# Mutating a nanobody against a DUF3310 domain-containing protein

The starting design was a nanobody (VHH) of 113 residues, directed at a bacterial DUF3310 domain-containing protein. All structures and effects on binding described here were computed, not measured.

Target sequence: MTDMVNAPDHYRGHASGVECIEIAEHMPFTIGSAFKYVYRRNDKWNTLEDLRKSAWYLRRHIASGLDDVWTGGWNAVHASSQLLKVITHEPAGDVRIFYSSILANDPRAALAAIEREIARVEAIAS

Starting design: QVQLQESGGGLVQAGGSLRLSCAASGNTSRIFIMGWYRQAPGKEREFVAAIGRSGTTYYADSVKGRFTISRDNAKNTVYLQMNSLKPEDTAVYYCASLGRGYWGQGTQVTVSS

In silico complex, binder last:
Amino acid sequence: MTDMVNAPDHYRGHASGVECIEIAEHMPFTIGSAFKYVYRRNDKWNTLEDLRKSAWYLRRHIASGLDDVWTGGWNAVHASSQLLKVITHEPAGDVRIFYSSILANDPRAALAAIEREIARVEAIAS
Amino acid sequence: QVQLQESGGGLVQAGGSLRLSCAASGNTSRIFIMGWYRQAPGKEREFVAAIGRSGTTYYADSVKGRFTISRDNAKNTVYLQMNSLKPEDTAVYYCASLGRGYWGQGTQVTVSS
């Protein structure tokens, strides 16, 4: 049973309206986990912890020597389109750079963006 | 398997226009989303614009209303028409096949004040 008329605000996560799984399920586990932790970082009370988990998964991906952040196929095209929606609805800043770096298949740039965001969040909390 | 070649960069004064082109060659049958990123000295590479096979367009808010992305599927070419250029648009512009991870070599755009 679907209640689309009464549900729009009920299902809000990211301003794009894209669900995490629509993107993450088309990535290798490490990159998908890193994406998930950034995408859902404000869904719980542990934003800084989630950013740190994302960085850990990105470092693991980079150490693995895997080149591609997508598992490939036609589903990667759809997931890339969804990620474009995320990028265009994300405020300017290092989180947007993280998403656009993932889309560009540049996990080192994505990690650098997360490390800057961690530093920014840490500075606010101090 | 895919080669992307940018052209159309150069020096232009503020308020001017440039048109960038990106021709794709090789195994292009699975190139569905093409786009542009740019990188200014000392800055991170940032998303500029993208266009899907169906013609759906996406723009960074900093370029909306000034830049137009288009594509010619028969030529496997995408275009970025850049109007009302500002010094802040100065960067190396890279063409990319999004979702596939192919990149061009980049073309310099310099906007003088």
């Amino acid at each position: 049973m679907t209640d689309m008329v009464n549900a729009p605000d009920h299902y809000r996560g990211h301003a794009s309206g894209v669900e995490c799984i629509e993107i993450a399920e088309h990535m290798p586990f490490t990159i998908g986990s890193a994406f998930k932790y950034v995408y859902r970082r404000n869904d719980k009370w542990n934003t800084l912890e989630d950013l740190r988990k994302s960085a850990w998964y990105l470092r693991r991906h980079i150490a693995s020597g895997l080149d591609d952040v997508w598992t490939g196929g036609w589903n990667a095209v759809h997931a890339s389109s969804q990620l474009l929606k995320v990028i265009t609805h994300e405020p300017a800043g290092d989180v947007r750079i993280f998403y656009s770096s993932i889309l560009a298949n540049d996990p080192r740039a994505a990690l650098a963006a997360i490390e800057r965001e961690i530093a920014r969040v840490e500075a606010i909390a101090s | 398997q895919v080669q992307l070649q940018e052209s159309g960069g150069g020096l232009v004064q503020a308020g001017g226009s440039l048109r960038l082109s990106c021709a794709a060659s090789g195994n292009t049958s699975r190139i569905f989303i093409m786009g542009w990123y740019r990188q200014a000295p000392g800055k991170e590479r940032e998303f500029v614009a993208a266009i899907g096979r169906s013609g759906t367009t996406y723009y960074a808010d900093s370029v909306k209303g000034r830049f137009t992305i288009s594509r010619d599927n028969a030529k496997n070419t995408v275009y970025l028409q850049m109007n009302s250029l500002k010094p802040e648009d100065t960067a190396v512009y890279y063409c990319a096949s999004l979702g596939r991870g192919y990149w061009g070599q980049g073309t310099q755009v310099t906007v003088s004040s």

Residues are numbered sequentially along each chain, not by an antibody scheme. The nanobody lay against a largely helical surface, using both its CDR loops and its framework. Binder Ile33, Phe47, Ala50 and Tyr58 gathered around target Leu84, while binder Phe32 rested on target Val77 and binder Leu98 on target Leu103. From the framework, Tyr37 and Trp103 hydrogen-bonded to the backbone of target Ser100 and Ala104, respectively, and Glu44 formed a salt bridge with target Arg116.

Each variant was built on the baseline, the best design up to that point, and compared with it. Mutations were kept only when a variant became the new baseline.

## F32Y and Y58F

The first variant added a hydroxyl to binder Phe32 in CDR1, which lay against target Val77, and removed one from Tyr58 in CDR2, which covered target Leu84 and Thr88. The model judged it less likely to bind than the baseline. It could not be placed on the target with confidence, so neither mutation could be singled out.

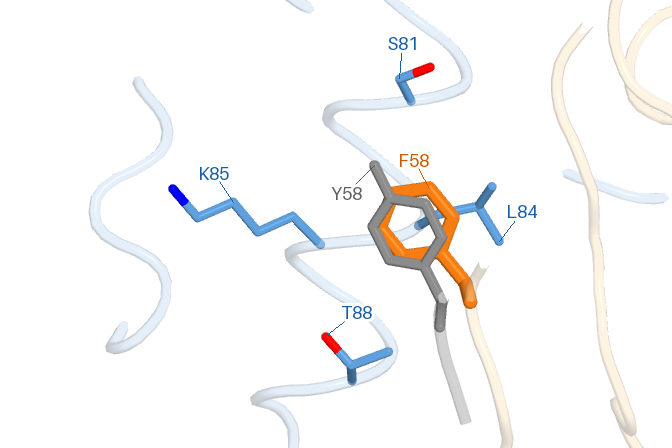
Y58F near target Ser81, Leu84, Lys85 and Thr88, with the old side chain in gray, the new one in orange and target residues in blue. The close-ups each come from a single predicted structure, whose polar contacts are dashed; some don't hold up in repeat predictions, and the text doesn't count them.

## F32N

Here binder Phe32 alone changed, trading the ring that rested on target Val77 for a small polar amide. The predicted chance of binding fell, and no reliable pose emerged. Asparagine offers a valine less nonpolar surface, which may have mattered in this baseline.

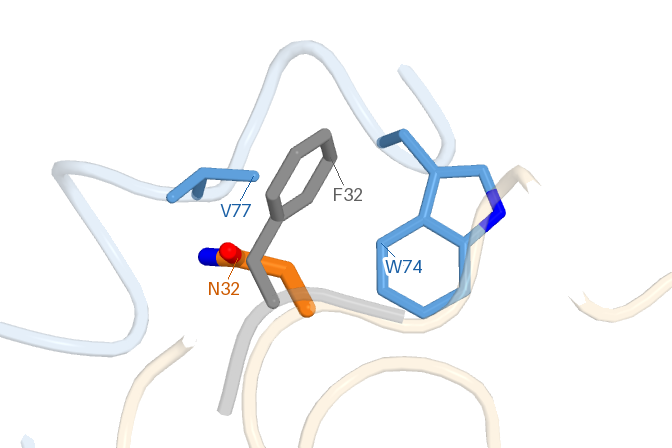
F32N beside target Trp74 and Val77.

## R30V and A50M

Binder Arg30 in CDR1, which only grazed target Trp74, became valine, and Ala50 in CDR2, which sat against target Leu84, became methionine. This variant was far less likely to bind, by the model, and its placement was uncertain. Methionine may have crowded the residues around Leu84, though the loss of arginine could also have contributed.

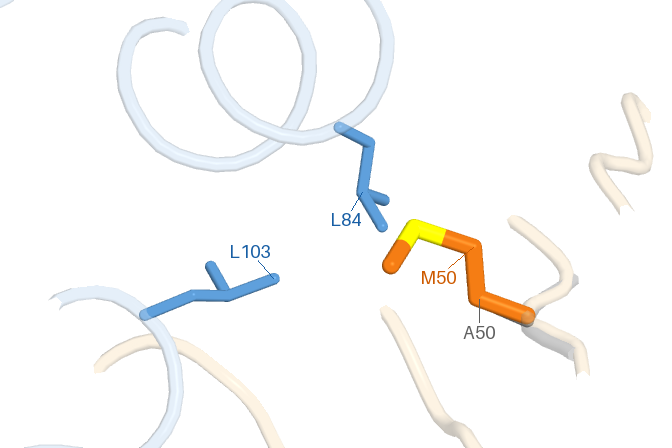
A50M near target Leu84 and Leu103, with the variant laid onto the baseline's pose.

## Y59F and G101E

Binder Tyr59 in CDR2 lightly touched target Thr88, as Gly101 in CDR3 did target Asn105. Replacing them with phenylalanine and glutamate made binding less likely in the model. There was no dependable pose to explain this, although glycine permits backbone shapes that glutamate may have resisted.

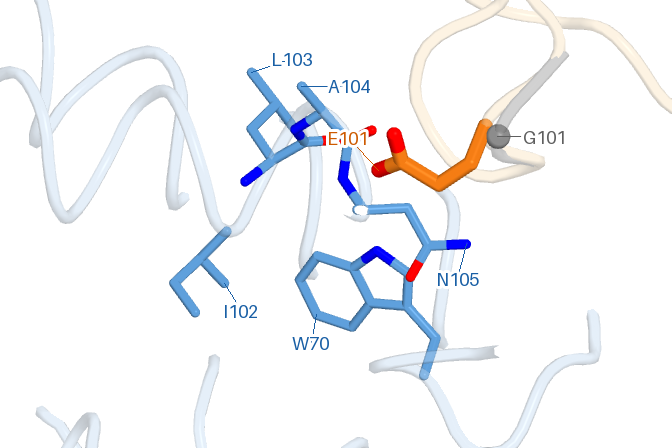
G101E near target Trp70, Ala104 and Asn105, superimposed on the baseline's pose.

## R30L and G101H

Leucine replaced binder Arg30, at the edge of target Trp74, and histidine replaced Gly101, at the edge of target Asn105. The model rated the pair less likely to bind and settled on no clear arrangement. The slight contacts of the original residues did not account for the decline.

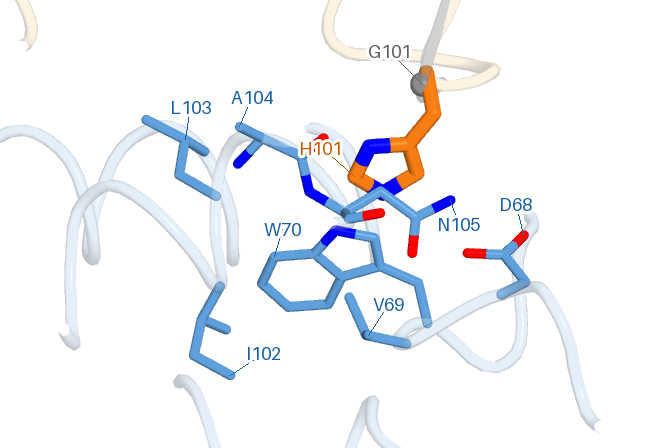
G101H near target Trp70, Ala104 and Asn105, overlaid on the baseline's pose.

## L98V and G99I

Two CDR3 neighbors received beta-branched side chains, which fork right next to the backbone. Binder Leu98 had rested on target Leu103, while Gly99 had only skimmed target Trp70, Ser80 and Leu103. Binding became less likely, by the model, and the pose was unreliable. Valine may have been too short to stand in for leucine, but its effect could not be separated from that of isoleucine.

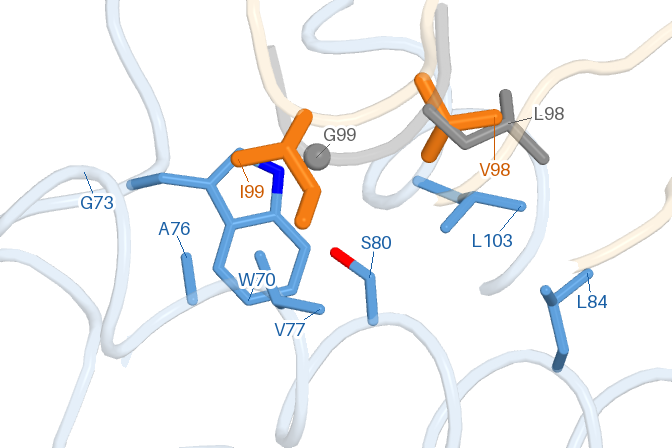
L98V and G99I near target Trp70, Ser80, Leu84 and Leu103.

## L98N

Binder Leu98, the partner of target Leu103, was exchanged for asparagine, which is similar in shape but polar. The predicted likelihood of binding dropped sharply, with no trustworthy pose. An amide is costly to bury without hydrogen-bond partners, so this position probably depended in part on being hydrophobic.

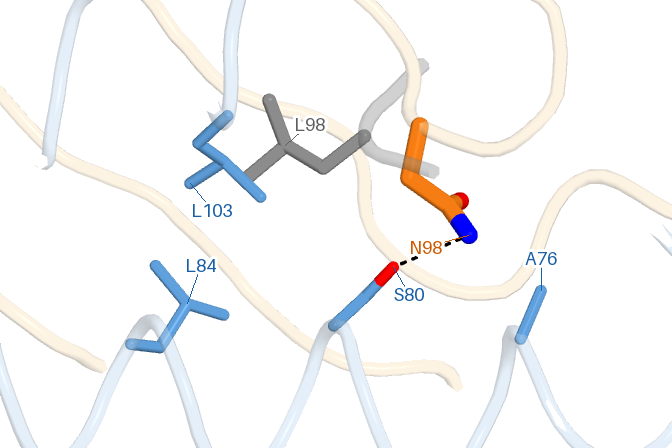
L98N near target Ala76, Ser80, Leu84 and Leu103.

## Y58I

Isoleucine took the place of binder Tyr58, whose ring spanned target Leu84 and Thr88. By the model, this variant was less likely to bind. Its position on the target was unresolved, but hydrophobicity alone seemed insufficient here, and tyrosine's reach or hydroxyl may have counted.

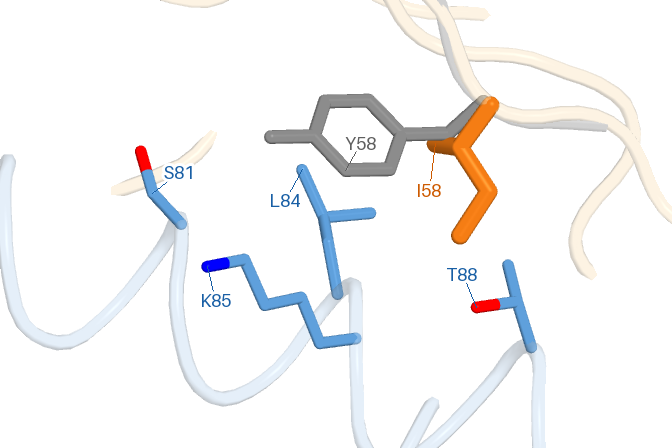
Y58I near target Leu84 and Thr88, shown in the baseline's pose.

## R30F

Binder Arg30, in glancing contact with target Trp74, became phenylalanine. The model gave this variant a lower chance of binding and no firm placement. Although two aromatic rings can stack, nothing indicated that these did. Every hydrophobic replacement tried here had now fared worse, for reasons the contacts did not reveal.

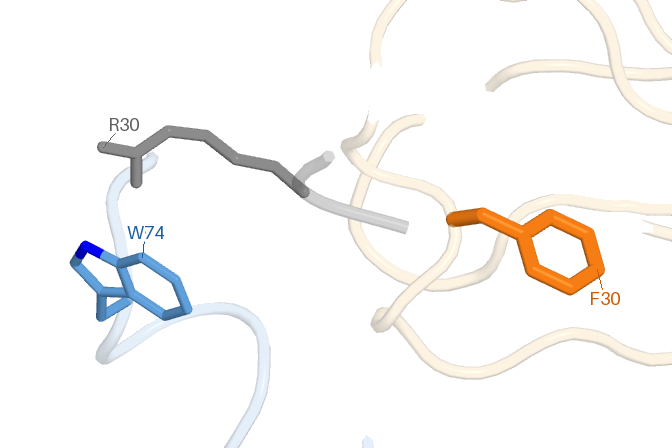
R30F beside target Trp74, with the variant laid onto the baseline's pose.

## G99M

Binder Gly99 had no side chain and only brushed target Trp70, Ser80 and Leu103. With methionine in its place, the nanobody was far more likely to bind, by the model, and this variant became the baseline.

Met99 nestled against target Trp70, Ala76 and Ser80, and its backbone hydrogen-bonded to that of target Leu103. Binder Leu98 also gained contact with target Ala104. The flexible, nonpolar side chain probably filled space that glycine had left empty and helped seat CDR3. Isoleucine had brought no such gain, but it branches differently and had come with L98V.

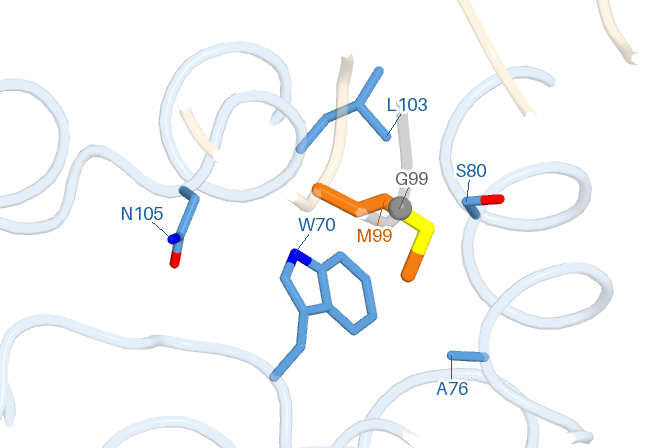
G99M among target Trp70, Ala76, Ser80, Leu103 and Asn105.

## R100T and G101Y

Further along CDR3, binder Arg100 made faint contact with target Asn105, and Gly101 with target Ala104 and Asn105. They became threonine and tyrosine. The model found this variant much less likely to bind than the Met99 baseline and could not dock it convincingly. Since so little direct contact was at stake, the pair may have disturbed the loop's shape.

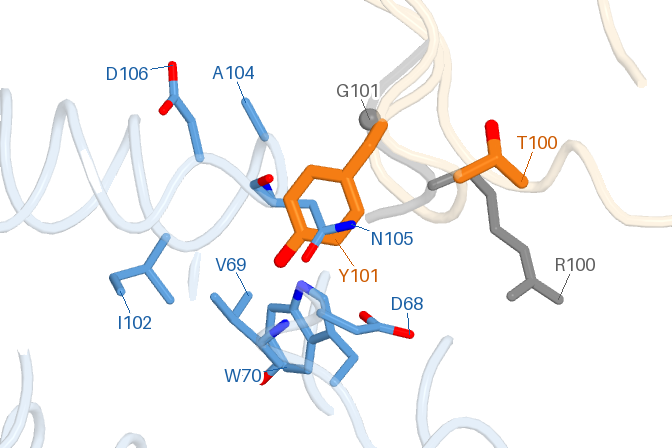
R100T and G101Y near target Trp70, Ala104, Asn105 and Asp106, superimposed on the baseline's pose.

## I33L and Y58Q

Binder Ile33 in CDR1, which lay against target Ser80 and Leu84, became leucine. Tyr58, also against target Leu84, became glutamine. The predicted prospect of binding fell steeply, and no clear pose remained. Both mutations altered the cover over Leu84, a plausible cause, though their shares were unknown.

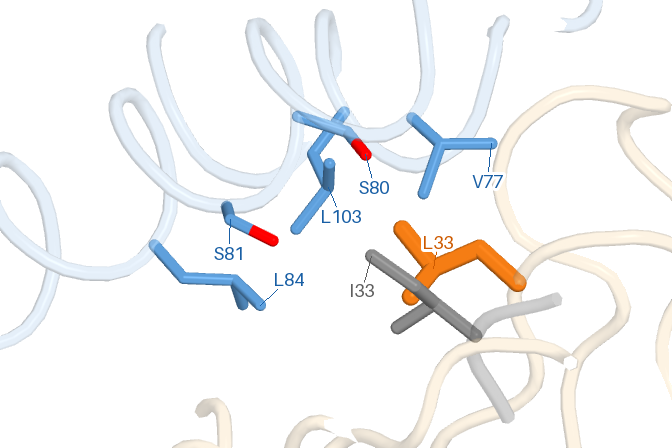
I33L near target Val77, Ser80, Ser81 and Leu84.

## T56S and M99L

Serine replaced binder Thr56 in CDR2, which had no steady contact with the target, and leucine replaced Met99, which sat against target Trp70, Ala76 and Ser80. This variant was about as likely to bind as the baseline, by the model, so it was not adopted.

Ser56 likewise made no lasting contact. Leu99 kept methionine's partners and the backbone hydrogen bond to target Leu103, and it also reached target Val77. The site seemed to accept a nonpolar side chain of about this size, with no need for sulfur.

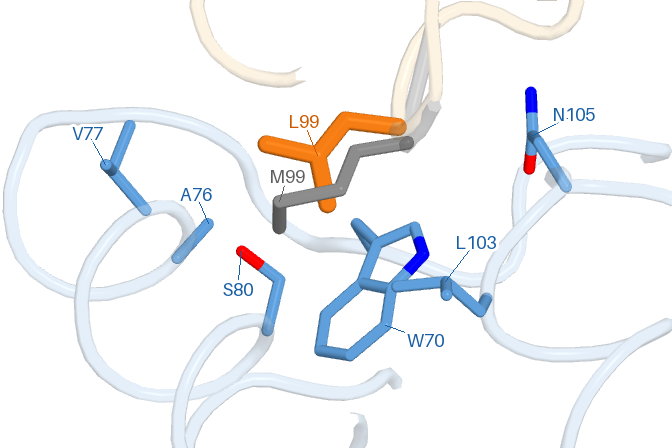
M99L among target Trp70, Ala76, Val77, Ser80 and Leu103.

## L98F

Binder Leu98, now touching both target Leu103 and Ala104, was enlarged to phenylalanine. The model considered binding far less likely. The ring kept Leu103 and reached target Leu84 but lost Ala104. A broad, rigid side chain apparently fitted this space poorly, despite being hydrophobic.

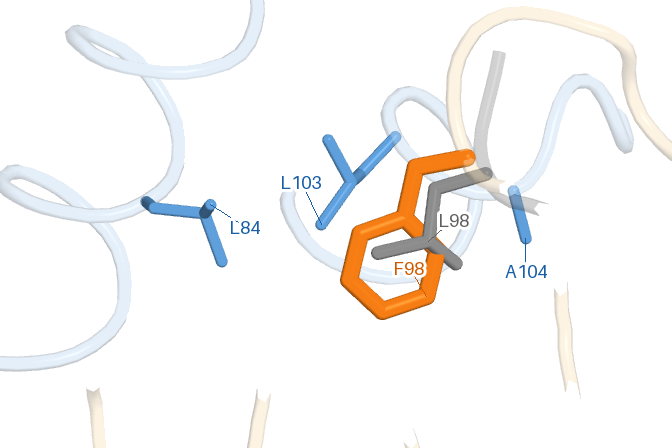
L98F near target Leu84, Leu103 and Ala104.

## F32N and G52P

Binder Phe32, against target Val77, was again changed to asparagine, this time with proline replacing Gly52, a CDR2 residue without steady target contact. The combination was more likely to bind, by the model, and both mutations joined Met99 in the new baseline.

Asn32 still lay against target Val77, Pro52 just brushed target Ser81 and Leu84, and binder Tyr58 regained contact with target Thr88. Proline restricts the backbone and may have held CDR2 in a useful shape. However, G52P was never tested alone, and F32N's earlier decline came before Met99 was present, so neither could take the credit.

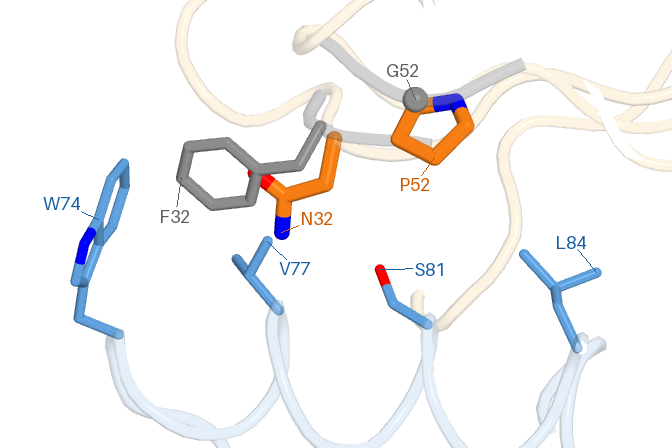
F32N and G52P near target Trp74, Val77, Ser81 and Leu84.

## N32W and I33K

In CDR1, binder Asn32 on target Val77 became tryptophan, and Ile33 on target Ser80 and Leu84 became lysine. The modelled chance of binding went down.

Trp32 stayed on target Val77. Lys33 lay along target Ser80, Ser81 and Leu84, hydrogen-bonding to both serines and to the backbone of Val77. Those bonds may not have repaid the cost of drawing a charge out of water, though tryptophan's bulk could also have been responsible.

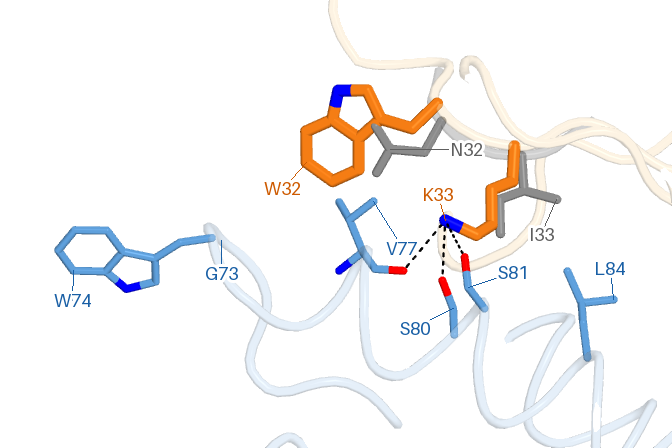
N32W and I33K near target Val77, Ser80, Ser81 and Leu84.

## L98I

Binder Leu98, in contact with target Leu103 and Ala104, was swapped for its isomer isoleucine. The model rated the result far less likely to bind. Ile98 kept Leu103 but lost Ala104, as phenylalanine had. Because size and hydrophobicity hardly changed, the position of the branch was the likely cause.

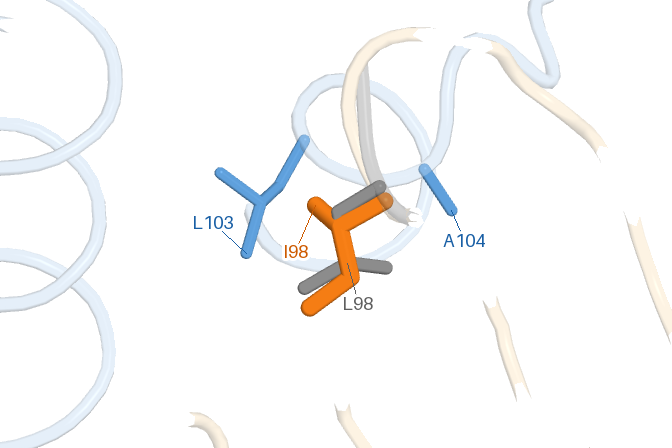
L98I beside target Leu103 and Ala104.

## P52V and G101L

Valine replaced binder Pro52, which grazed target Ser81 and Leu84, and leucine replaced Gly101, which grazed target Ala104 and Asn105. Binding became much less likely in the model.

Val52 kept proline's light touch, Leu101 pressed against target Ala104 and Asn105, and binder Tyr58 picked up target Lys85. However, binder Leu98 lost Ala104, Met99 lost its backbone hydrogen bond, and framework Asp61 lost a salt bridge that the baseline made with target Arg96. Leucine may have pushed CDR3 out of place, although removing proline could also have shifted the pose.

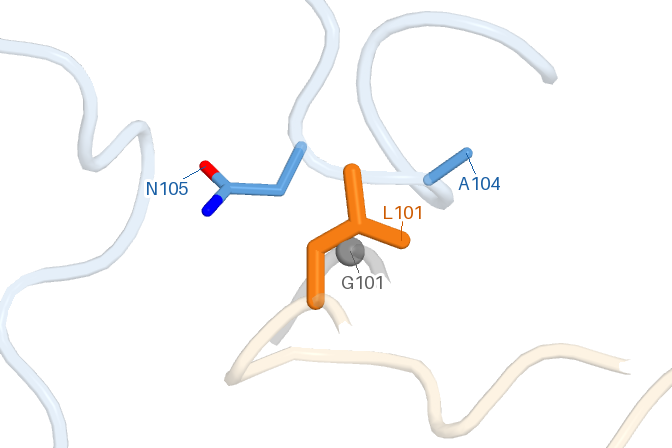
G101L beside target Ala104 and Asn105.

## N32G and P52Y

Binder Asn32, which rested on target Val77, was cut back to glycine, while Pro52, at the fringe of target Ser81 and Leu84, grew to tyrosine. By the model, the variant was less likely to bind.

Gly32 made no steady contact. Tyr52 covered target Val77, Ser81 and Leu84 and hydrogen-bonded to Ser80 and the backbone of Ser81. Meanwhile, binder Ile33 lost target Ser80 and Leu84, and Tyr58 lost target Thr88. The new ring appeared to displace existing contacts, though its effect was not separated from that of N32G.

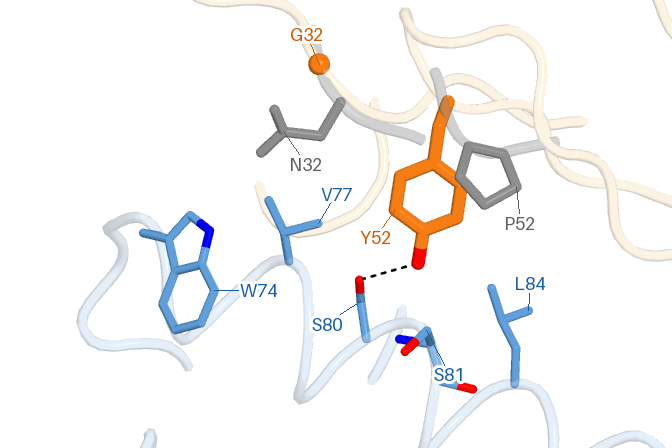
N32G and P52Y near target Val77, Ser80, Ser81 and Leu84.

## The final design

The best design carried F32N, G52P and G99M. The model placed it confidently and judged it far more likely to bind than the starting nanobody.

Final sequence: QVQLQESGGGLVQAGGSLRLSCAASGNTSRINIMGWYRQAPGKEREFVAAIPRSGTTYYADSVKGRFTISRDNAKNTVYLQMNSLKPEDTAVYYCASLMRGYWGQGTQVTVSS

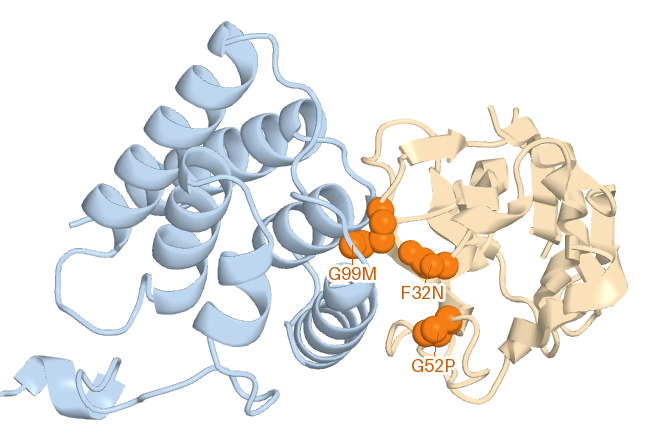
The final complex, with the target in pale blue, the binder in pale orange and side chains that differ from the start as orange spheres.

## What this target wants from a binder

The predictions favored a closely fitted, nonpolar CDR3. Binder position 99 did best with methionine or leucine against target Trp70, Ala76 and Ser80, accompanied by a backbone hydrogen bond to target Leu103. Position 98 favored leucine itself, against target Leu103 and Ala104, over polar, aromatic and beta-branched alternatives.

Around target Leu84, the model favored keeping binder Ile33, a small Ala50 and Tyr58. Asn32 on target Val77 and Pro52 in CDR2 were supported as a pair, with Met99 present. The framework supplied further contacts, none tested by mutation: Phe47 on target Leu84 and Ile87, Tyr37 on target Ser100 and Ala104, Trp103 on target Ala104, and salt bridges from Glu44 and Asp61 to target Arg116 and Arg96.

The predictions argued against hydrophobic replacements for binder Arg30 and against adding a side chain at Gly101, although the latter was only tried alongside other mutations. They also gave no support to seeking hydrogen bonds with target Ser80 and Ser81 at the expense of the existing nonpolar fit around Leu84.